# Designing a nanobody against MsrB

How can one binder satisfy a surface that mixes exposed aromatic rings with charged groups of both signs? Rings favor nonpolar cover, whereas charges and backbone groups need polar partners once water is displaced. This is the problem posed by a site, built from loops and strands, on peptide methionine sulfoxide reductase MsrB from Bacteroidota.

Target sequence: MQKLILMSSVLLLVACSGNSQNKTSKKNAMSDTVKMINRTEEEWKKILTPEQYHVLREKGTDRPFTGKYYLNKEKGVYNCAACGNELFTSDMKFDSDCGWPSFDKEIEGGKIKKQVDRTYGMIRTEIICAKCGSHLGHLFDDGPTATGQRYCVNSTSVDFNKK

Starting nanobody: QVKLEESGGGLVQAGGSLRLSCAASGSTSGIGIIGWFRQAPGKEREFVADISLRDGTTYYADSVKGRFTIYRDNYKNTVYLQMNSLKPEDTAVYYCNALLFDNMRAYWGQGTQVTVSS

The predicted pose of the binder on its target:
Amino acid sequence: MQKLILMSSVLLLVACSGNSQNKTSKKNAMSDTVKMINRTEEEWKKILTPEQYHVLREKGTDRPFTGKYYLNKEKGVYNCAACGNELFTSDMKFDSDCGWPSFDKEIEGGKIKKQVDRTYGMIRTEIICAKCGSHLGHLFDDGPTATGQRYCVNSTSVDFNKK
Amino acid sequence: QVKLEESGGGLVQAGGSLRLSCAASGSTSGIGIIGWFRQAPGKEREFVADISLRDGTTYYADSVKGRFTIYRDNYKNTVYLQMNSLKPEDTAVYYCNALLFDNMRAYWGQGTQVTVSS
């Protein structure tokens, strides 16, 4: 009964089923809080590789220039590697010399949360997956395209799915 | 902006040793990681080793583990790469690289040539 109630609260928010189906409606971004996946860190360790766990859950950073998707130019969608949430499309990606995959905007619908990161005596904007809370990277206002934004994203934080 | 100056390259016989130095200057307070990449003629630039200036953690490419040691001088923004048991396949231009955590951008030195003769 209590397990069903907890799963019902998750299912109630999933009643629209829109978050896992990549609905891009602005209505979804305005009207809904993205339901967080309720999973323990022990459960995450079972489904993530040690490298993924370190980056996604412990806020690690890929070595620069070594990431699988740094130079990826294929058409498709970048999903959160932990939970599959759709985050970026290939047309949002631009080449950068910074050493990580870089995007100039995100898929609409509240897919990414931004929060202040005060580590190392710095003020930066951390980006996290809104669905599972996993660390994706940082957001900067020094982007070269019309948005002026640079989503600097760990390759380990995403999976690429070809169109 | 950060400026990186490499030194210590040269010609050495196989089995020999060299020590590379990378001195960082300019706006260095944001540097989180300093490391080394190398590029042989006609090949892509490849990772060699790095060290975190935050906690001293080191990481090495498999091809150099046990032969190369990276370490830093705490009094200066200088990182060293001790290269022992050098092989002809270690011949390359070695580039220092600094990752600045404040903007997540990487900066490169000009490179220093290492030539290992058989």

All structures and binding effects described here are inferred by computation, and none is an experimental observation. Numbering runs sequentially along each chain, without an antibody scheme. Residues belong to the nanobody unless marked as the target's, and CDR1, CDR2 and CDR3 are its binding loops. Each mutant is made from and compared with the current lead, initially the starting nanobody.

## Asp102→Ser

What happens when this CDR3 position loses its negative charge?

Prediction: Binding is expected to be essentially unchanged. Aspartate rests against target Met122, while serine only grazes target Met122, Arg124 and Phe140. The carboxylate therefore seems to contribute little. The mutation is not kept.

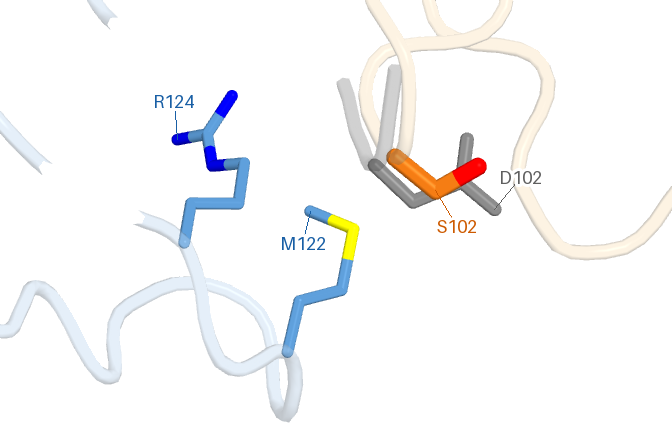
Asp102→Ser beside target Met122 and Arg124, with the old side chain gray, the new one orange and target residues blue. Throughout, dashed lines are the polar contacts of just the one model drawn; the text counts only contacts that most of the models share.

## Asn103→Phe

How does an aromatic ring compare with a small amide in CDR3?

Prediction: Predicted binding is greatly reduced, and the current lead stays. Asn103 makes a backbone hydrogen bond to target Arg150, but the mutant cannot be placed reliably on the target. Phenylalanine has the same backbone groups, so the difficulty may lie in its bulk or its effect on loop shape.

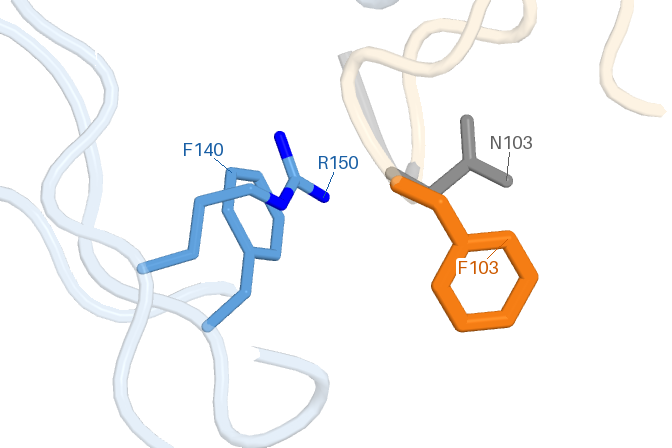
Asn103→Phe with target Phe140 and Arg150.

## Ile33→Tyr/Asn103→Phe

What if the same phenylalanine comes with a tyrosine in CDR1?

Prediction: The pair reduces predicted binding and is set aside. In the current lead, Ile33 only brushes target Arg63 and Asn103 bonds to target Arg150. The mutant again has no dependable binding geometry, so contacts cannot reveal what tyrosine contributes.

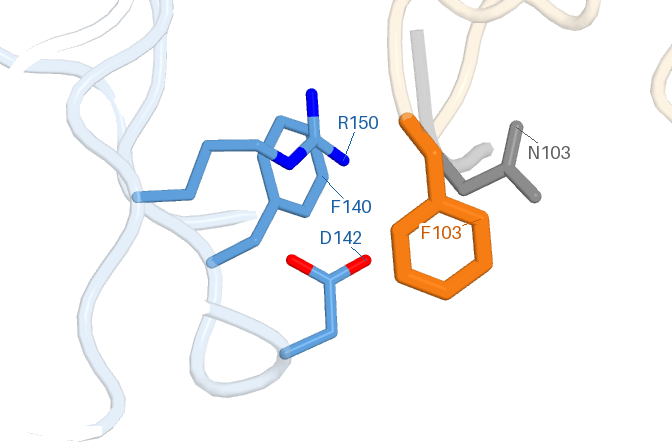
Asn103→Phe with target Phe140, Asp142 and Arg150, the mutant superimposed on the earlier design's pose.

## Gly30→His

Does it matter if this CDR1 glycine gains a side chain?

Prediction: Modelled binding is about the same. Histidine lies against target Met122, which glycine hardly reaches, and Arg105 gains contact with target Cys98. Added contact does not necessarily bring a net benefit, and the current lead stands.

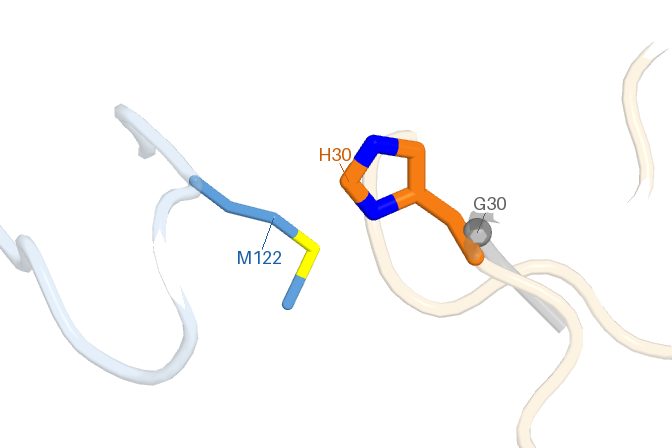
Gly30→His with target Met122.

## Thr57→Ser/Asp102→Glu

What follows from removing a methyl group in CDR2 and lengthening an acid in CDR3?

Prediction: These mutations leave predicted binding practically unchanged. Neither threonine nor serine at 57 holds a lasting contact here, and Glu102 meets target Met122 as aspartate does. Similar chemistry gives similar contacts, and the mutant is not adopted.

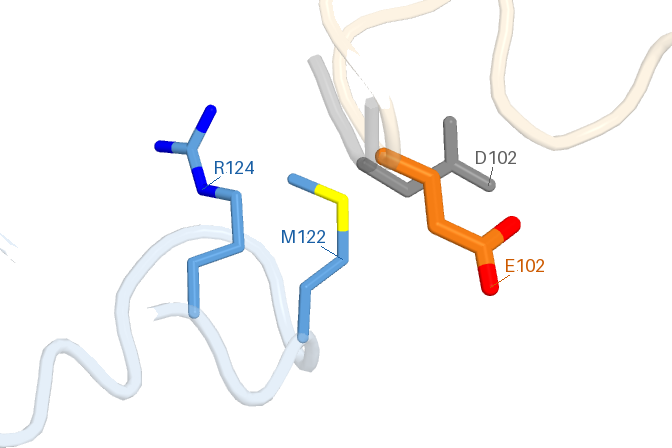
Asp102→Glu with target Met122 and Arg124.

## Gly30→His/Ile33→Tyr/Ala106→Ser

What do two rings in CDR1 and a hydroxyl in CDR3 do together?

Prediction: Predicted binding is improved, and this mutant becomes the current lead. His30 settles against target Met122, and Tyr33 covers target Arg63 and Pro64, where the old residues made only glancing contact. Ser106 exchanges alanine's contact with target Phe65 for a hydrogen bond to the backbone of target Asp97.

Elsewhere, Thr57 gains hydrogen bonds to target Arg63, and Tyr59 reaches target Thr66. Packing is lost between Asp50 and target Arg63, Phe101 and target Tyr120, and Trp108 and target Phe65. A flat tyrosine ring plausibly suits arginine and proline, and a small hydroxyl suits exposed backbone, but no single mutation can take the credit.

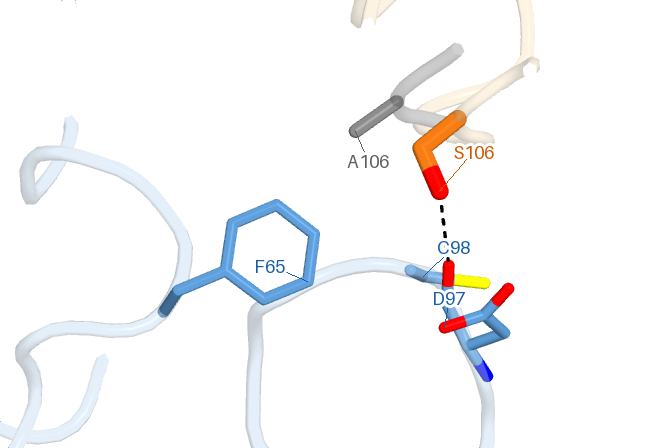
Ala106→Ser with target Phe65, Asp97 and Cys98.

## His30→Tyr/Tyr59→Phe/Asn103→Ser

How does the nanobody respond to a mutation in each binding loop?

Prediction: Computed binding is largely unchanged, so the current lead remains. Tyr30 stays against target Met122 and adds a hydrogen bond to the backbone of target Gly121. Phe59 keeps target Thr66 but loses target Arg63, and Arg54 loses target Tyr120. These gains and losses may cancel. Ser103 preserves the backbone bond to target Arg150, suggesting that another small polar residue can serve there.

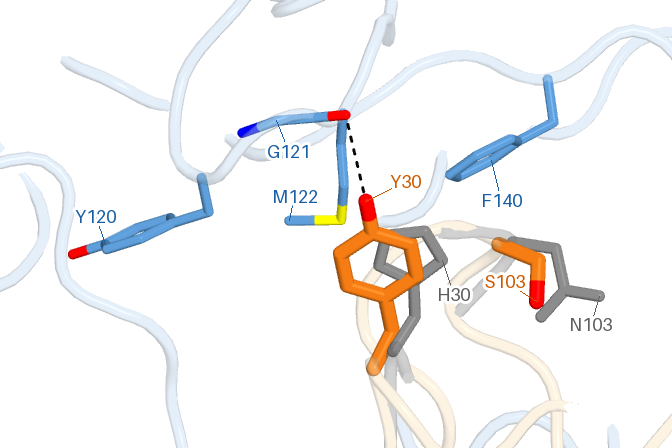
His30→Tyr/Asn103→Ser with target Tyr120, Gly121, Met122 and Phe140.

## Leu99→His/Phe101→Gly

What is the effect of replacing two hydrophobic side chains in CDR3?

Prediction: There is little change in predicted binding, and neither mutation is kept. His99 retains leucine's contacts with target Pro64 and Trp100 and adds a hydrogen bond to the backbone of target Cys98. Gly101 loses target Met122 but keeps the backbone bond to target Arg124. Either the phenyl ring is dispensable or histidine compensates for its removal.

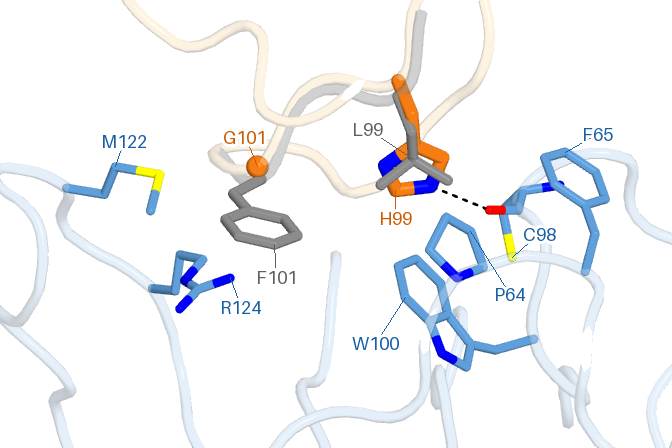
Leu99→His/Phe101→Gly with target Pro64, Phe65, Cys98, Trp100, Met122 and Arg124.

## Tyr33→Asp/Asp50→Glu/Leu99→Phe

How do a new acid in CDR1, a longer acid in CDR2 and a ring in CDR3 fare?

Prediction: Predicted binding is reduced, and the current lead stays. Glu50 maintains the salt bridge to target Arg63, and Phe99 still meets target Pro64 and Trp100. Asp33, however, leaves target Arg63 and only skims target Pro64. Thr57 loses its bonds to target Arg63, and Tyr59 loses target Thr66, although Ser106 and Trp108 gain contact with target Phe65. A looser fit around the arginine is a likely cause.

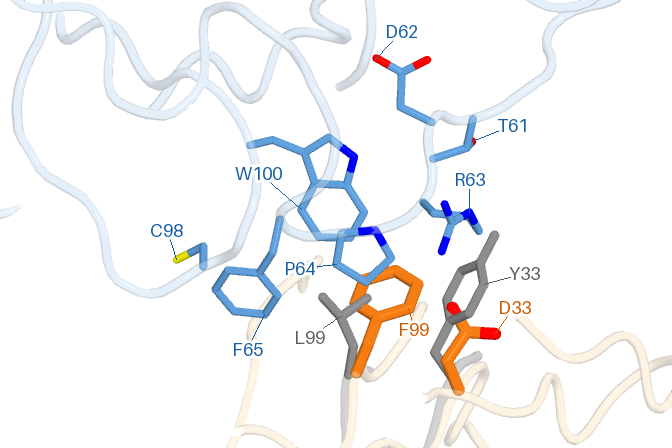
Tyr33→Asp/Leu99→Phe with target Arg63, Pro64, Phe65, Trp100 and nearby residues.

## Thr58→Val/Leu99→Glu/Ser106→Asp

What happens when CDR3 gains two acids and CDR2 loses a hydroxyl?

Prediction: Modelled binding is sharply reduced, and the mutant is dropped. No reliable complex emerges. In the current lead, Thr58 scarcely meets target Arg63, so the acids are the likelier causes. Glu99 would bring charge against nonpolar target Pro64 and Trp100, while Asp106 would replace a hydrogen bond donor with a like charge beside target Asp97.

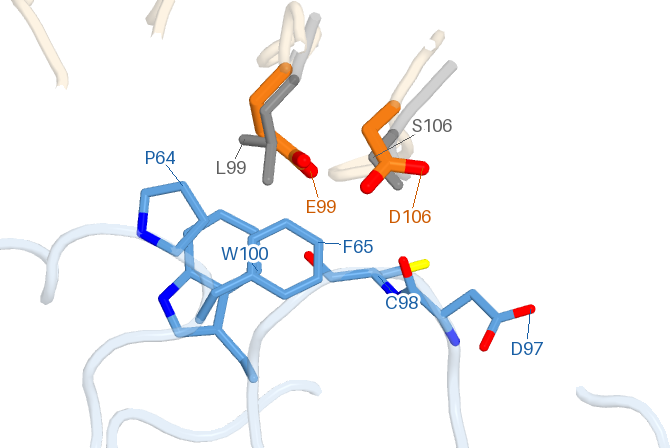
Leu99→Glu/Ser106→Asp with target Pro64, Phe65, Asp97, Cys98 and Trp100.

## Ile51→Met/Thr57→Tyr/Phe101→Leu

What comes of methionine and tyrosine in CDR2 with leucine in CDR3?

Prediction: The combination reduces predicted binding and is not kept. Tyr57 gives up threonine's hydrogen bonds to target Arg63, and Met51 loses a faint contact with that residue. Tyr59 parts from target Thr66, while Trp108 gains target Phe65. Since Leu101 preserves the contacts with target Met122 and Arg124, suspicion falls mainly on the bulky residue at 57.

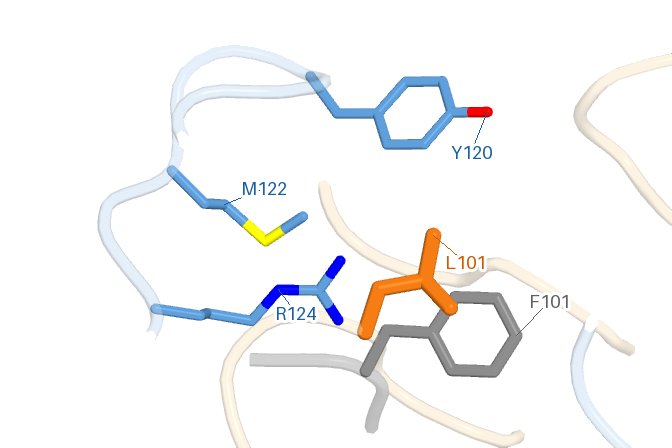
Phe101→Leu with target Tyr120, Met122 and Arg124.

## His30→Asn/Leu99→His/Met104→Pro

How does an amide in CDR1 combine with histidine and proline in CDR3?

Prediction: Predicted binding is greatly reduced, leaving the current lead in place. Asn30 loses target Met122. His99, tolerated in an earlier mutant, meets target Pro64, Phe65 and Trp100 and bonds to the backbone of target Cys98. Pro104 keeps methionine's nonpolar partners, target Trp100, Phe140 and Cys152, but loses its backbone bond to target Arg150.

Asn103 also loses its backbone bond to target Arg150, despite gaining other contacts, and Arg105 loses its bond to the backbone of target Asp142. Proline is rigid and lacks a backbone NH, so it may disrupt this whole stretch.

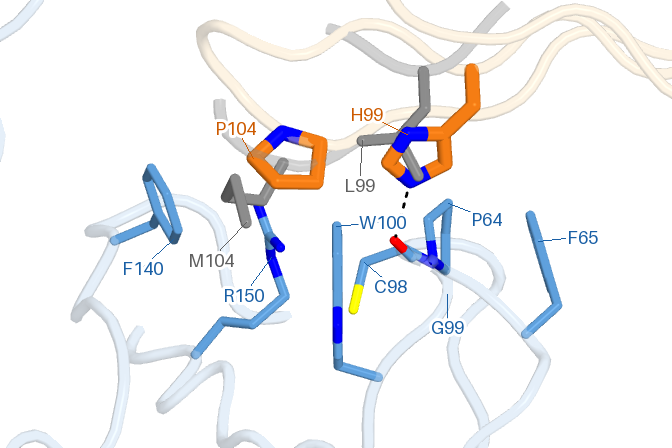
Leu99→His/Met104→Pro with target Pro64, Phe65, Cys98, Gly99, Trp100, Phe140 and Arg150.

## Thr57→Ser/Phe101→Gln

What results from a smaller alcohol in CDR2 and an amide replacing a CDR3 ring?

Prediction: Computed binding is improved, and both mutations enter the current lead. Ser57 keeps the hydrogen bonds to target Arg63. Gln101 keeps the contact with target Met122 and the backbone bond to target Arg124. Nearby, Leu99 gains target Phe65, and Ser106 fits against target Asp97. Glutamine may suit the arginine's polar surroundings, but the mutated residues' own contacts do not explain the gain or show which mutation supplies it.

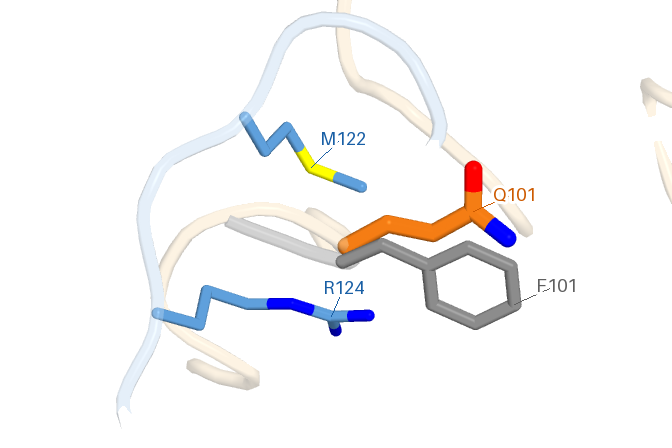
Phe101→Gln with target Met122 and Arg124.

## His30→Pro/Ser57→Leu/Asn103→Leu

What if a polar residue in each loop becomes nonpolar?

Prediction: A large reduction in predicted binding follows, and the mutant is discarded. Its placement on the target is uncertain. Leu57 lacks the hydroxyl that serine offers target Arg63, Pro30 may reshape the loop beside target Met122, and Leu103 may disturb the backbone bond to target Arg150. These possibilities cannot be separated.

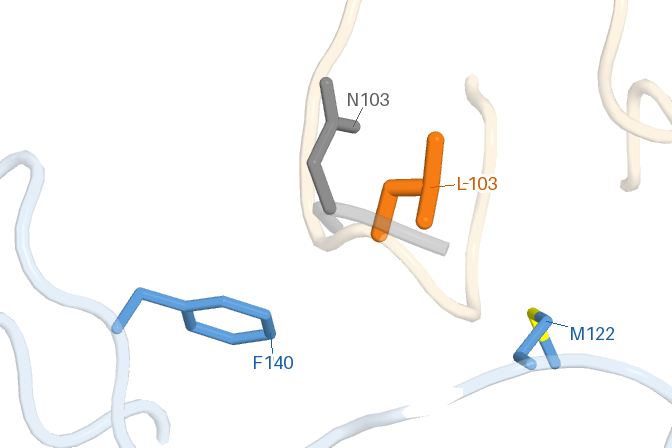
Asn103→Leu with target Met122 and Phe140, the mutant superimposed on the earlier design's pose.

## Ser106→Glu

How does a carboxylate compare with a hydroxyl near the end of CDR3?

Prediction: This mutation alone greatly reduces predicted binding and is not kept. Serine sits against target Asp97 and bonds to its backbone, whereas the mutant finds no convincing orientation. Glutamate is longer, cannot donate that hydrogen bond and probably repels the aspartate, a reading consistent with the earlier Asp106 mutant.

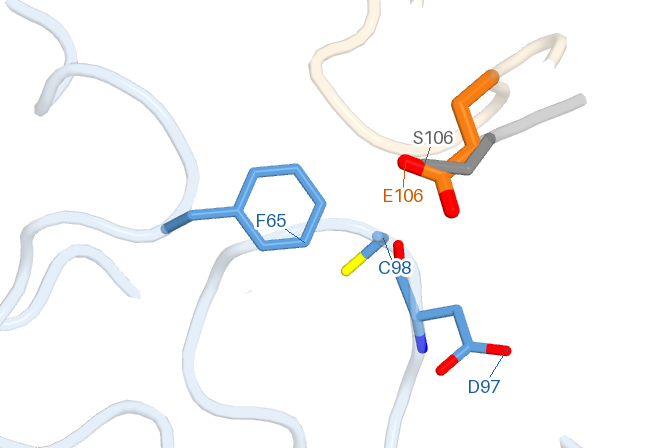
Ser106→Glu with target Phe65, Asp97 and Cys98.

## Leu99→Ile

Does moving the branch point of this CDR3 side chain matter?

Prediction: Predicted binding is improved, and Ile99 joins the current lead. Both isomers contact target Pro64, Phe65 and Trp100, so the contacts do not account for the difference. Branching nearer the backbone may refine the fit or steady the loop.

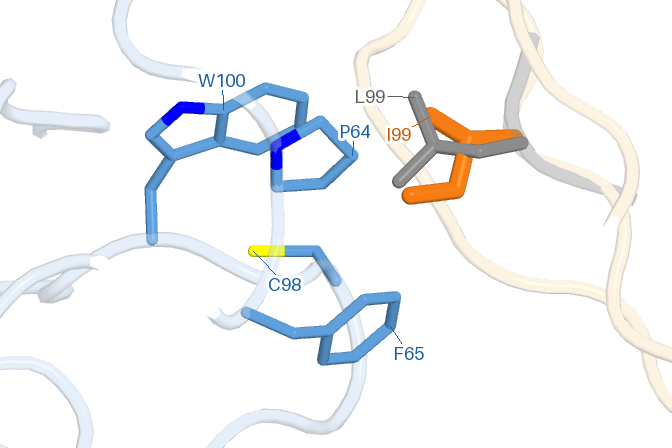
Leu99→Ile with target Pro64, Phe65, Cys98 and Trp100.

## Asp50→Tyr/Gln101→Phe/Asn103→Leu

What do more hydrophobic side chains in CDR2 and CDR3 bring?

Prediction: Modelled binding is strongly reduced, and the current lead stands. Tyr50 lies against target Pro64 and Phe65 but forfeits the salt bridge to target Arg63. Ser57 loses its bonds to that arginine, and Ser106 its close fit against target Asp97. Phe101 keeps glutamine's contacts, while Leu103 retains the backbone bond and adds target Phe140. The new nonpolar contacts apparently cannot repay the loss of the arginine's polar partners.

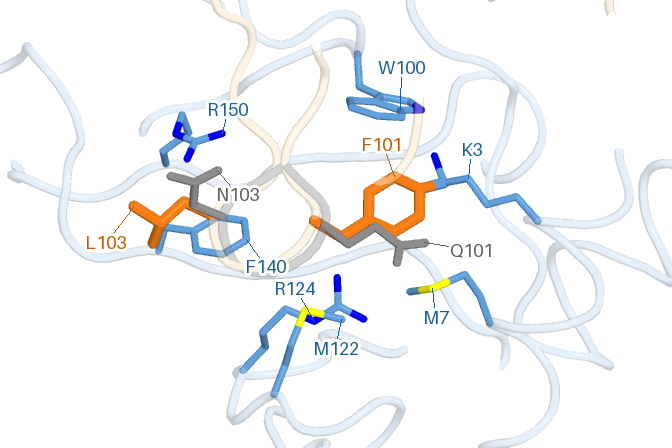
Gln101→Phe/Asn103→Leu with target residues including Trp100, Met122, Arg124, Phe140 and Arg150, the old binder superimposed on the new pose.

## Asn103→Phe

How does this CDR3 mutation behave in the current lead?

Prediction: Predicted binding is reduced, so Asn103 stays. Phe103 retains the backbone bond to target Arg150, leaving the loss unexplained by contacts. Still, the same mutation is unfavorable alone in two backgrounds, which suggests that a large nonpolar side chain fits this position poorly.

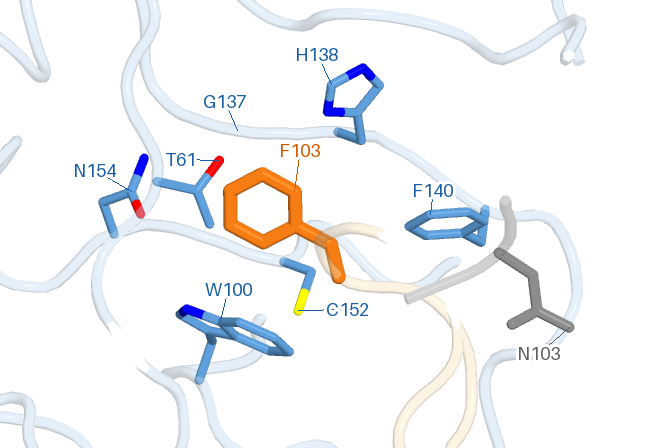
Asn103→Phe with target residues including Trp100, His138, Phe140 and Cys152, the old binder superimposed on the new pose.

## Gly30→His/Ile33→Tyr/Thr57→Ser/Leu99→Ile/Phe101→Gln/Ala106→Ser

The best design overall carries these mutations. Its predicted binding is greatly improved over the start, and its interface is modelled with confidence.

Final sequence: QVKLEESGGGLVQAGGSLRLSCAASGSTSHIGYIGWFRQAPGKEREFVADISLRDGSTYYADSVKGRFTIYRDNYKNTVYLQMNSLKPEDTAVYYCNAILQDNMRSYWGQGTQVTVSS

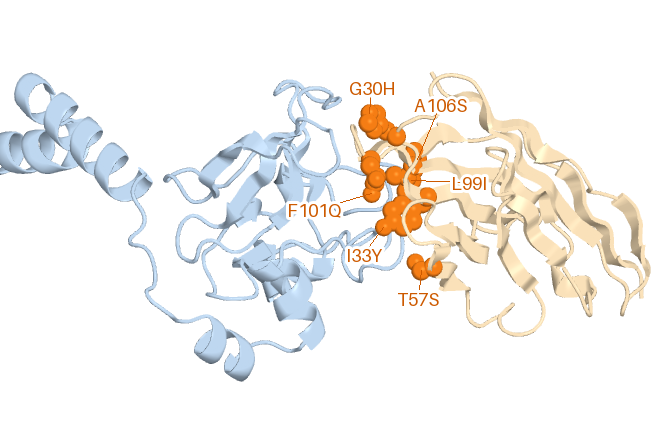
The whole final complex, with the target pale blue, the binder pale orange and side chains that differ from the start as orange spheres.

## What this target asks of a binder

Around target Arg63, the predictions favor an acid at binder position 50, a small hydroxyl residue at 57 and aromatic rings at 33 and 59. The nonpolar surface of target Pro64, Phe65, Trp100 and Phe140 is served by Ile99, Met104 and framework Phe37. Isoleucine at 99 is the only improvement traced to a single mutation.

They also favor a CDR3 that keeps its backbone bonds, from 101 to target Arg124 and from 103 and 104 to target Arg150. Small polar residues suit 103, and serine suits 106 beside target Asp97. Positions 30, 101 and 102, around target Met122, accept more variety.

The clearest predicted liabilities are phenylalanine at 103 and glutamate at 106. Combined mutants argue more tentatively against acids at 33 or 99, aspartate at 106, bulk at 57, leucine at 103, proline at 104 and removal of the acid at 50.